Engineer: The target is the bleomycin resistance protein from Gammaproteobacteria: MSLRVVPELYCVDIDVSKHFYVDILGFSIKYQRPEEQFLFLTLDGVDLMLEGLNSEGRKWLTGDMNVPFGRGVNFQWDTNDIDNIYVRIQSLSPSSIYMELETKTYGCNDQLVTQKQFIVQDPNGYLFRFCEDS

The starting nanobody, numbered sequentially rather than by an antibody scheme, is: QVQLVESGGGMVQPGGSLRLSCAASGFSFSGYNMSWVRRAPGKGPEWVSVIDEFGILKSYADSVEGRFTISRDNAKNTLYLQMNSLKPEDTALYYCARAKSLIQPDADYWGQGTQVTVSS

In silico complex, binder last:
């Protein structure tokens, strides 16, 4: 049985975050509780939870929440379609691109691996690194 | 053709308020960071404030922090600067600009500016 991780990301404005993940990135809503400013999102096996920071209810916070959020963490998303995703985001939300598309070669044990990657920053500050190995 | 047209400038006494607007056209406004820059008489450009494309991540120069508020309405393609507690040092030509980043807000397009004059 493999473990699963589902991040819960606090949001300054849940509607702005919903637009970014659903309309720009293409996530689907698996379920939601609008009265609690809560969304469970899914895209190609990646699950995320979004919750408005100022909603009613229990919060699991490690400290003061000041924008940008996500200090000390970023998320890597592996894809087989990185060029098309990049062009889409560049068209719809060019300023969210934190780092432009690049190609780098890494040593991995006794092999060289070539990887394309770029980074987007979501409306709250969270960084997502899209990666494609060749 | 990117166009940025500022308005709302004028003459006001110290302690007064003004609200600047910037109408944007010729580009997808909702996809870009935006900023305000000002130029006082005899001085070079001074960055005032920057706002991300979503209206959430905002930053201000120390000289205006707590007095000025940047905002945007993406449905109306409009950028705003609410200026409260104005001082004579705020007298300048205020430009709307399309920012290249939130940290070092180099601009690639500028408006023609709107004059703000604070004097008794």
């Amino acid at each position: 049985m493999s473990l699963r991780v589902v991040p819960e990301l606090y949001c300054v404005d849940i509607d702005v975050s919903k637009h970014f993940y659903v309309d720009i990135l293409g996530f689907s809503i698996k379920y939601q509780r609008p009265e609690e400013q809560f969304l469970f999102l899914t895209l190609d096996g990646v699950d995320l939870m979004l919750e408005g920071l100022n909603s009613e209810g229990r919060k699991w916070l490690t400290g003061d929440m000041n924008v940008p959020f996500g200090r000390g963490v970023n998320f890597q998303w592996d894809t087989n379609d990185i060029d098309n995703i990049y062009v889409r985001i560049q068209s719809l939300s060019p300023s969210s691109i934190y780092m432009e598309l690049e190609t780098k070669t890494y040593g991995c044990n006794d092999q060289l691996v070539t990887q394309k990657q770029f980074i987007v920053q979501d409306p709250n500050g969270y960084l997502f690194r899209f990666c494609e190995d060749s | 053709q990117v166009q940025l047209v500022e308005s709302g400038g004028g003459m006001v006494q110290p302690g007064g308020s003004l609200r600047l607007s910037c109408a944007a056209s010729g580009f997808s406004f909702s996809g870009y960071n935006m900023s305000w820059v000002r130029r006082a008489p005899g001085k070079g450009p001074e960055w005032v404030s920057v706002i991300d494309e979503f209206g959430i991540l905002k930053s201000y120069a120390d000289s205006v922090e707590g007095r000025f508020t940047i905002s945007r309405d993406n449905a109306k393609n409009t950028l705003y600067l609410q200026m409260n507690s104005l001082k004579p040092e705020d007298t300048a030509l205020y430009y709307c600009a399309r920012a290249k980043s939130l940290i070092q807000p180099d601009a690639d397009y500028w408006g023609q500016g709107t004059q703000v004059t604070v004097s008794s």

Analyst: Every structure and binding outcome here is a prediction, with no measurement behind it.

Engineer: What do L57M and S101N do to the binder?

Analyst: L57, in CDR2, rests on target V67 and P68, while S101, in CDR3, has no stable contact. Predicted affinity increases, and this variant becomes the reference. M57 keeps target V67 and trades P68 for Q121 and G125. N101 finds no steady partner, so methionine's flexible reach is the likelier cause.

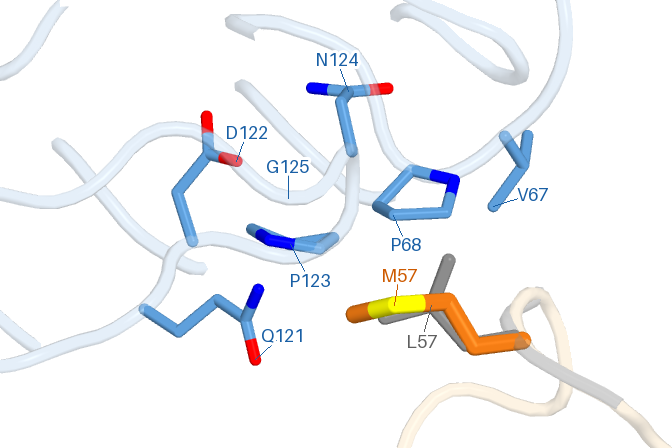
L57M beside target V67, P68, Q121 and G125, with the old side chain gray, the new one orange and target residues blue. Here and below, any dashes link polar atoms that lie close in one sampled model; the text goes by what most predictions agree on, which may be fewer bonds.

Engineer: How about G31T with I103R?

Analyst: G31, in CDR1, hydrogen-bonds to target S95, including backbone to backbone, and I103 grazes target Y98. The modelled interaction gets weaker. T31 and R103 settle against target P94 and Y98, respectively, but the backbone-to-backbone bond disappears, as does binder N33's packing on S95. Those losses may outweigh the gains.

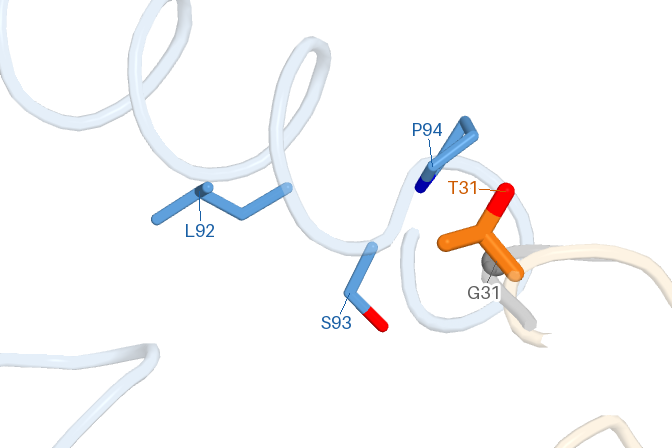
G31T near target L92, S93 and P94.

Engineer: And I103R paired with F54W?

Analyst: F54, in CDR2, lies against target V16, F20 and P123. This pair is predicted to boost binding, and both substitutions enter the reference. W54 keeps those contacts and adds target H19, while R103 only brushes Y98. The larger ring probably helps by covering more of this mostly hydrophobic helical surface.

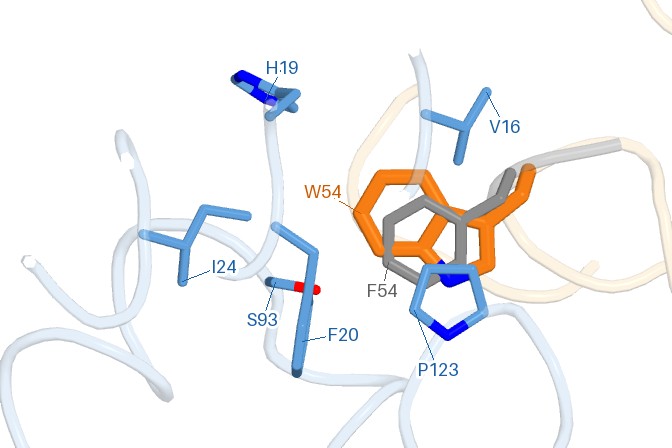
F54W among target V16, H19, F20 and P123.

Engineer: What happens with Y32R and R103L?

Analyst: Y32 leans on target P94, and R103 skims Y98. The predicted effect is negative. R32 still meets P94, but L103 has no lasting contact. An aromatic ring may suit proline better than arginine does, though either substitution could be responsible.

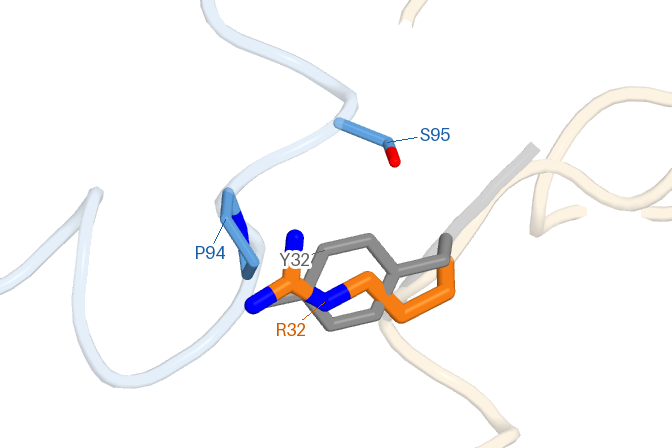
Y32R beside target P94 and S95.

Engineer: What about N33Q and I56A?

Analyst: N33 touches target S95 and bonds to it through its own backbone. I56 nestles among target V12, V16, V67 and P123. By the model, this variant is far less likely to bind. It has no reliable placement, so new contacts are unknown. Alanine plausibly leaves that hydrophobic patch underfilled, but Q33 may contribute.

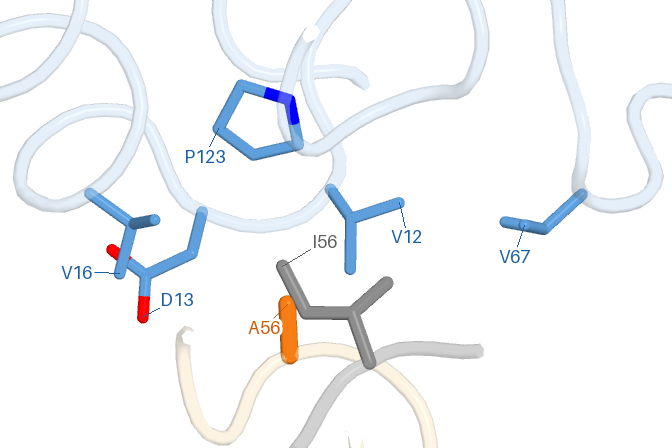
I56A with target V12, V16, V67 and P123.

Engineer: Suppose the binder takes G31I and M57L.

Analyst: G31 has its backbone bonds to target S95, and M57 now touches V67 and Q121. Predicted affinity is about unchanged, so the reference stays. I31 gains target P94, and L57 spreads onto P68, P123, N124 and G125. However, the backbone-to-backbone bond goes, along with binder E53's bond to target S96 and binder I56's contact with V67. Gains and losses may cancel.

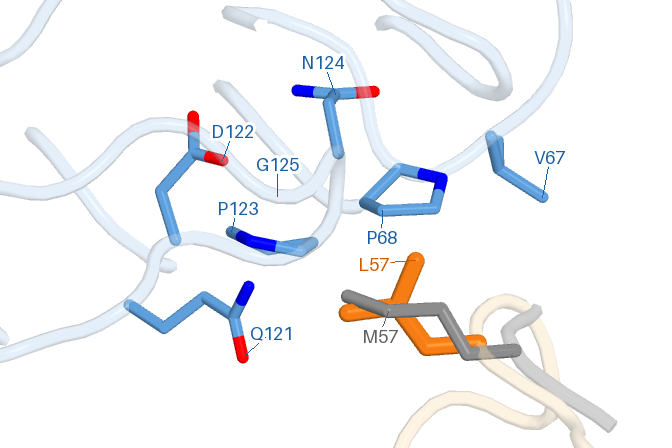
M57L beside target V67, P68 and Q121 through G125.

Engineer: How does G31L fare with I56V?

Analyst: G31 holds target S95, and I56 fills the patch around target V12 and V16. Predicted affinity decreases sharply, and no dependable binding arrangement emerges. Valine is only one carbon smaller, so the patch may need isoleucine's full reach, although leucine could also disturb CDR1.

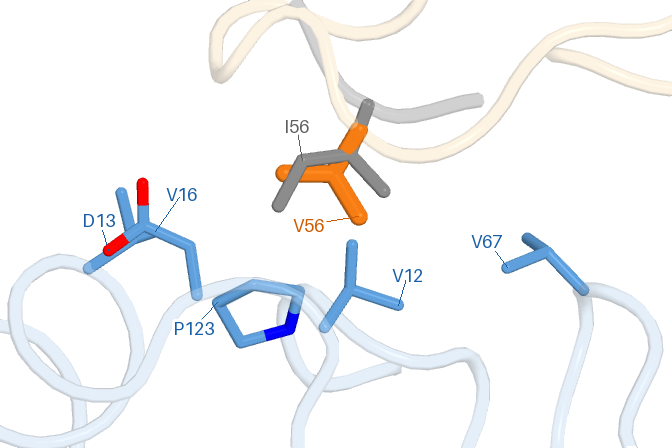
I56V near target V12, V16, V67 and P123.

Engineer: What comes of N33Y and E53T?

Analyst: N33 sits on target S95, while E53 hydrogen-bonds to target S93 and the backbone of S96. The pair is predicted to diminish binding. Y33 preserves the S95 contacts, but T53 loses both bonds and merely grazes S95, and binder W54 loses target H19. Threonine seems too short to reach these bonding partners.

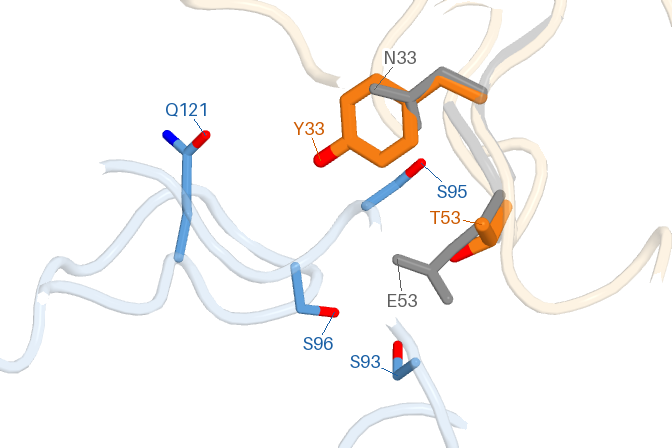
N33Y and E53T with target S93, S95 and S96.

Engineer: And W54V together with R103V?

Analyst: W54 covers target V16, H19, F20 and P123, whereas R103 hardly reaches Y98. The modelled interaction gets much weaker, with no trustworthy placement. Losing the broad ring is the likelier explanation, since valine is hydrophobic but cannot span the same surface.

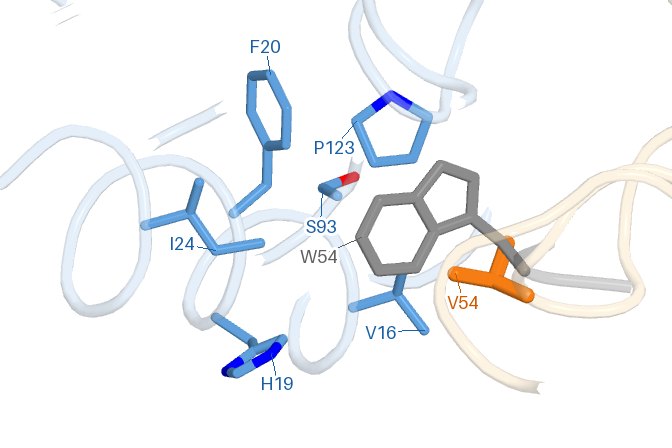
W54V laid onto the earlier design's pose, near target V16, H19, F20 and P123.

Engineer: What do Y32T and N33E give?

Analyst: These CDR1 neighbors contact target P94 and S95, respectively. The predicted effect is strongly negative, and the complex is too uncertain to read contacts from. Removing the ring beside proline, placing a charge at the interface, or both might unsettle the loop.

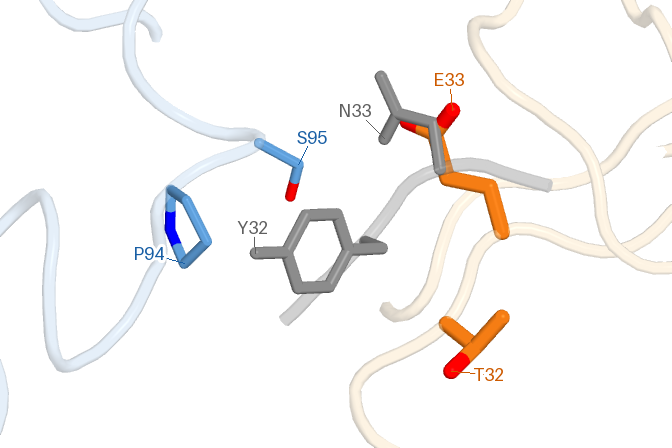
Y32T and N33E beside target P94 and S95.

Engineer: How about Y32F and D52E?

Analyst: Y32 rests on target P94, and D52 is at the fringe of target P123. Predicted affinity decreases. Both new residues keep those relationships, and binder E53, W54 and M57 even add contacts with target S96, I24 and P68, respectively. The contacts don't explain this result.

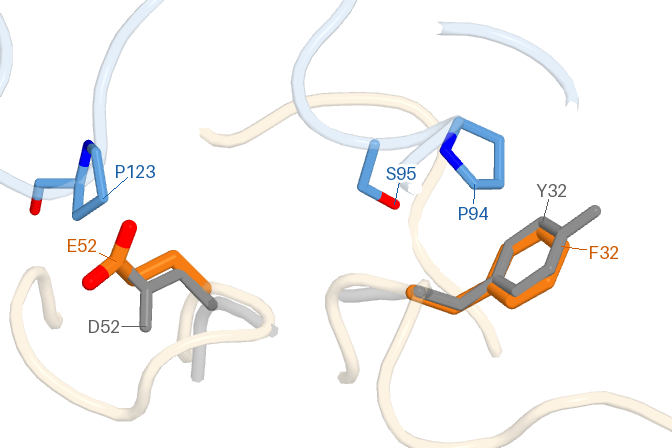
Y32F and D52E with target P94, S95 and P123.

Engineer: What if G31L accompanies W54F?

Analyst: G31 bonds to target S95, and W54 spans V16, H19, F20 and P123. The model makes this variant less likely to bind. F54 gives up H19, and L31 meets target P94 but loses the backbone-to-backbone bond. Binder Y32 and N33 lose their packing, although E53 gains contacts with target S95 and S96. The smaller ring and a shifted CDR1 may both matter.

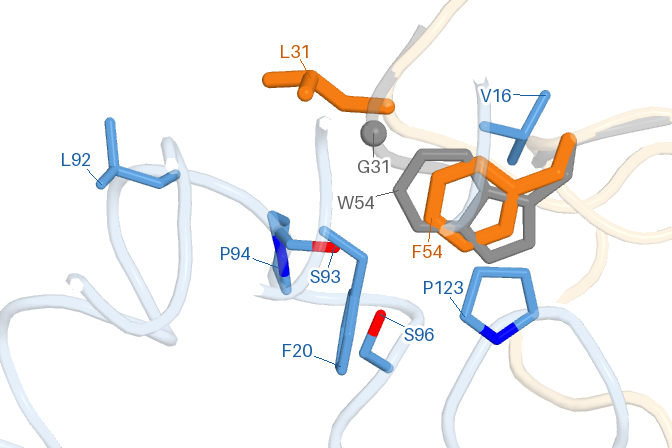
W54F and G31L near target V16, F20, P94 and P123.

Engineer: What is the effect of D52Y with M57F?

Analyst: D52 lightly touches target P123, and M57 lies against V67 and Q121. The combination is predicted to diminish binding greatly, leaving no credible placement. Two rigid rings may crowd CDR2 against the target's loops, but neither can be blamed alone.

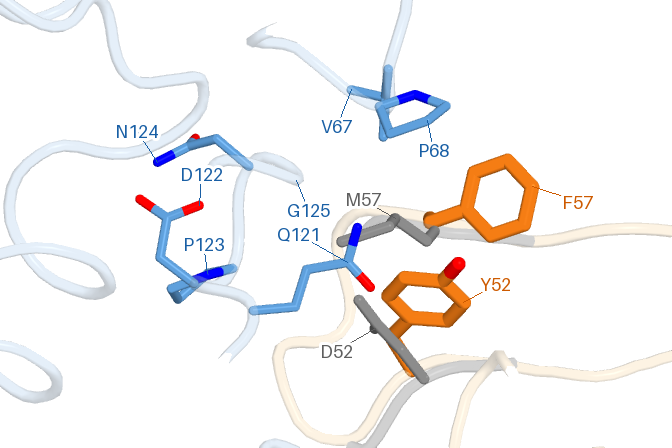
M57F and D52Y beside target V67, P68, Q121 and P123.

Engineer: And Y32D with M57N?

Analyst: Y32 covers target P94, while M57 reaches V67 and Q121. Predicted affinity decreases steeply, and the binder's position becomes uncertain. Both replacements are shorter and more polar, which probably makes them poor partners for proline and valine.

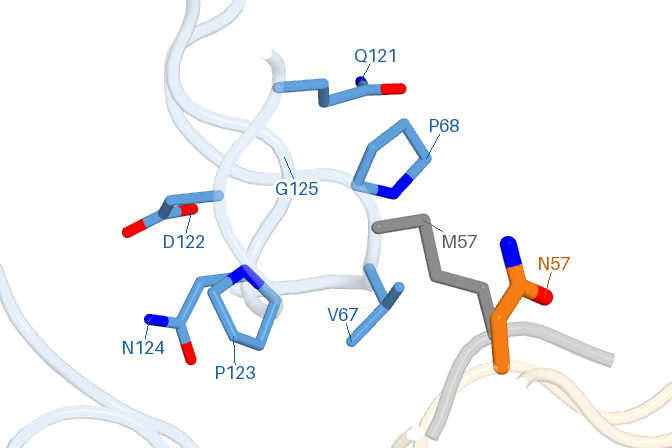
M57N near target V67, P68, Q121 and G125.

Engineer: Where do E53T and R103L lead?

Analyst: E53 bonds to target S93 and S96, and R103 brushes Y98. The modelled interaction gets weaker. L103 still brushes Y98, but T53 again forfeits the hydrogen bonds, and binder N33, I56 and M57 each lose some packing. Both variants carrying T53 suffer, which suggests that a longer polar side chain belongs there.

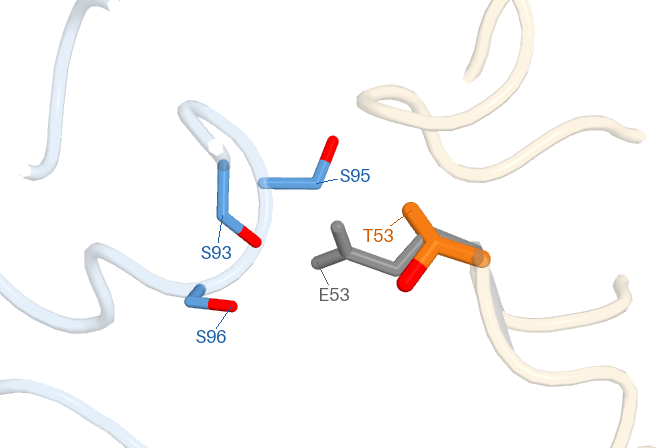
E53T beside target S93, S95 and S96.

Engineer: What about G31T with E53Q?

Analyst: G31 bonds to target S95, and E53 to S93 and the S96 backbone. The predicted effect is positive, making this the reference. T31 adds target P94 while keeping the backbone-to-backbone bond this time, and Q53 bonds to S93 and S96. Binder W54 gains target I24 and M57 regains G125, though N33 loses its packing on S95. Glutamine offers glutamate's reach without the charge, which may suit these neutral serines. Since G31T also appeared in an unfavorable pair, its value may depend on its partner.

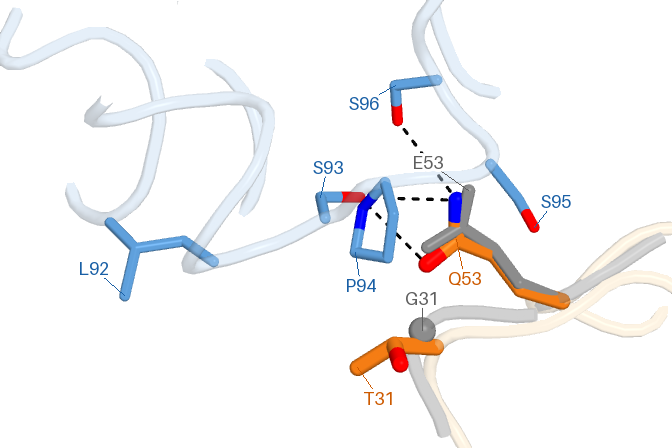
G31T and E53Q along target L92 through S96.

Engineer: How do W54V and R103K fare?

Analyst: W54 now covers target V16, H19, F20, I24 and P123, and R103 rests on Y98. By the model, this variant is much less likely to bind. V54 retains only V16, K103 just grazes Y98, and binder I56 loses target V16 and P123. As with the earlier V54 variant, the missing ring is the likely cause, and it may also help seat I56.

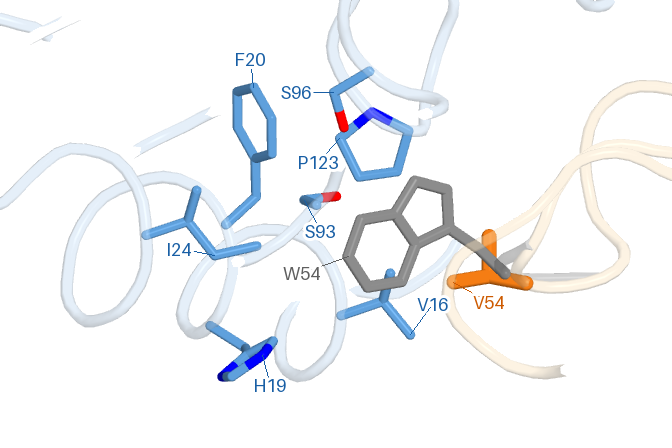
W54V among target V16, H19, F20, I24 and P123.

Engineer: Which design comes out best overall?

Analyst: The reference carrying G31T, E53Q, F54W, L57M, S101N and I103R. Its predicted binding is far better than the starting design's, with moderate confidence in the modelled interface. Its sequence is: QVQLVESGGGMVQPGGSLRLSCAASGFSFSTYNMSWVRRAPGKGPEWVSVIDQWGIMKSYADSVEGRFTISRDNAKNTLYLQMNSLKPEDTALYYCARAKNLRQPDADYWGQGTQVTVSS

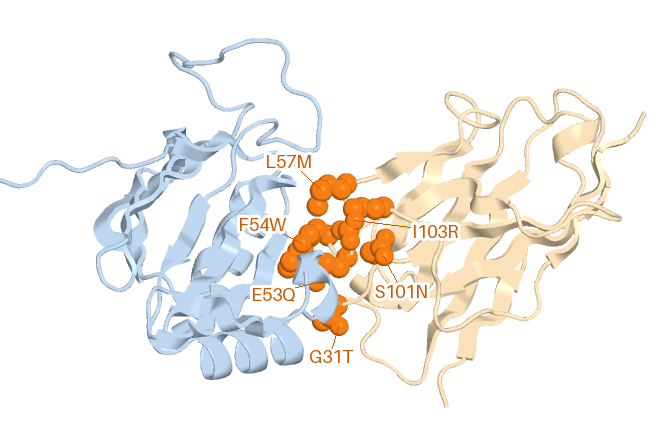
The whole final complex, with the target pale blue, the binder pale orange and side chains that differ from the start as orange spheres.

Engineer: So what does this target want from a binder?

Analyst: The predictions favor a hydrophobic CDR2 surface: tryptophan at 54 across the target's V16 to I24 helical face and P123, isoleucine at 56 among target V12, V16 and V67, and flexible methionine at 57 by target V67 and Q121, where leucine may also serve.

Alongside that, they favor a long polar residue at binder 53, with glutamine in the best design, bonding to target S93 and S96. CDR1 does best with T31 and Y32 against target P94, and the backbones of T31 and N33 bonded to S95. CDR3 contributes little contact beyond R103 on target Y98.

They disfavor shrinking binder 53, 54 or 56, putting small polar or charged residues at 32, placing glutamine or glutamate at 33, and adding rings at 52 and 57 together. Because the substitutions come in pairs, these preferences remain inferences, and extra contacts alone do not ensure stronger predicted binding.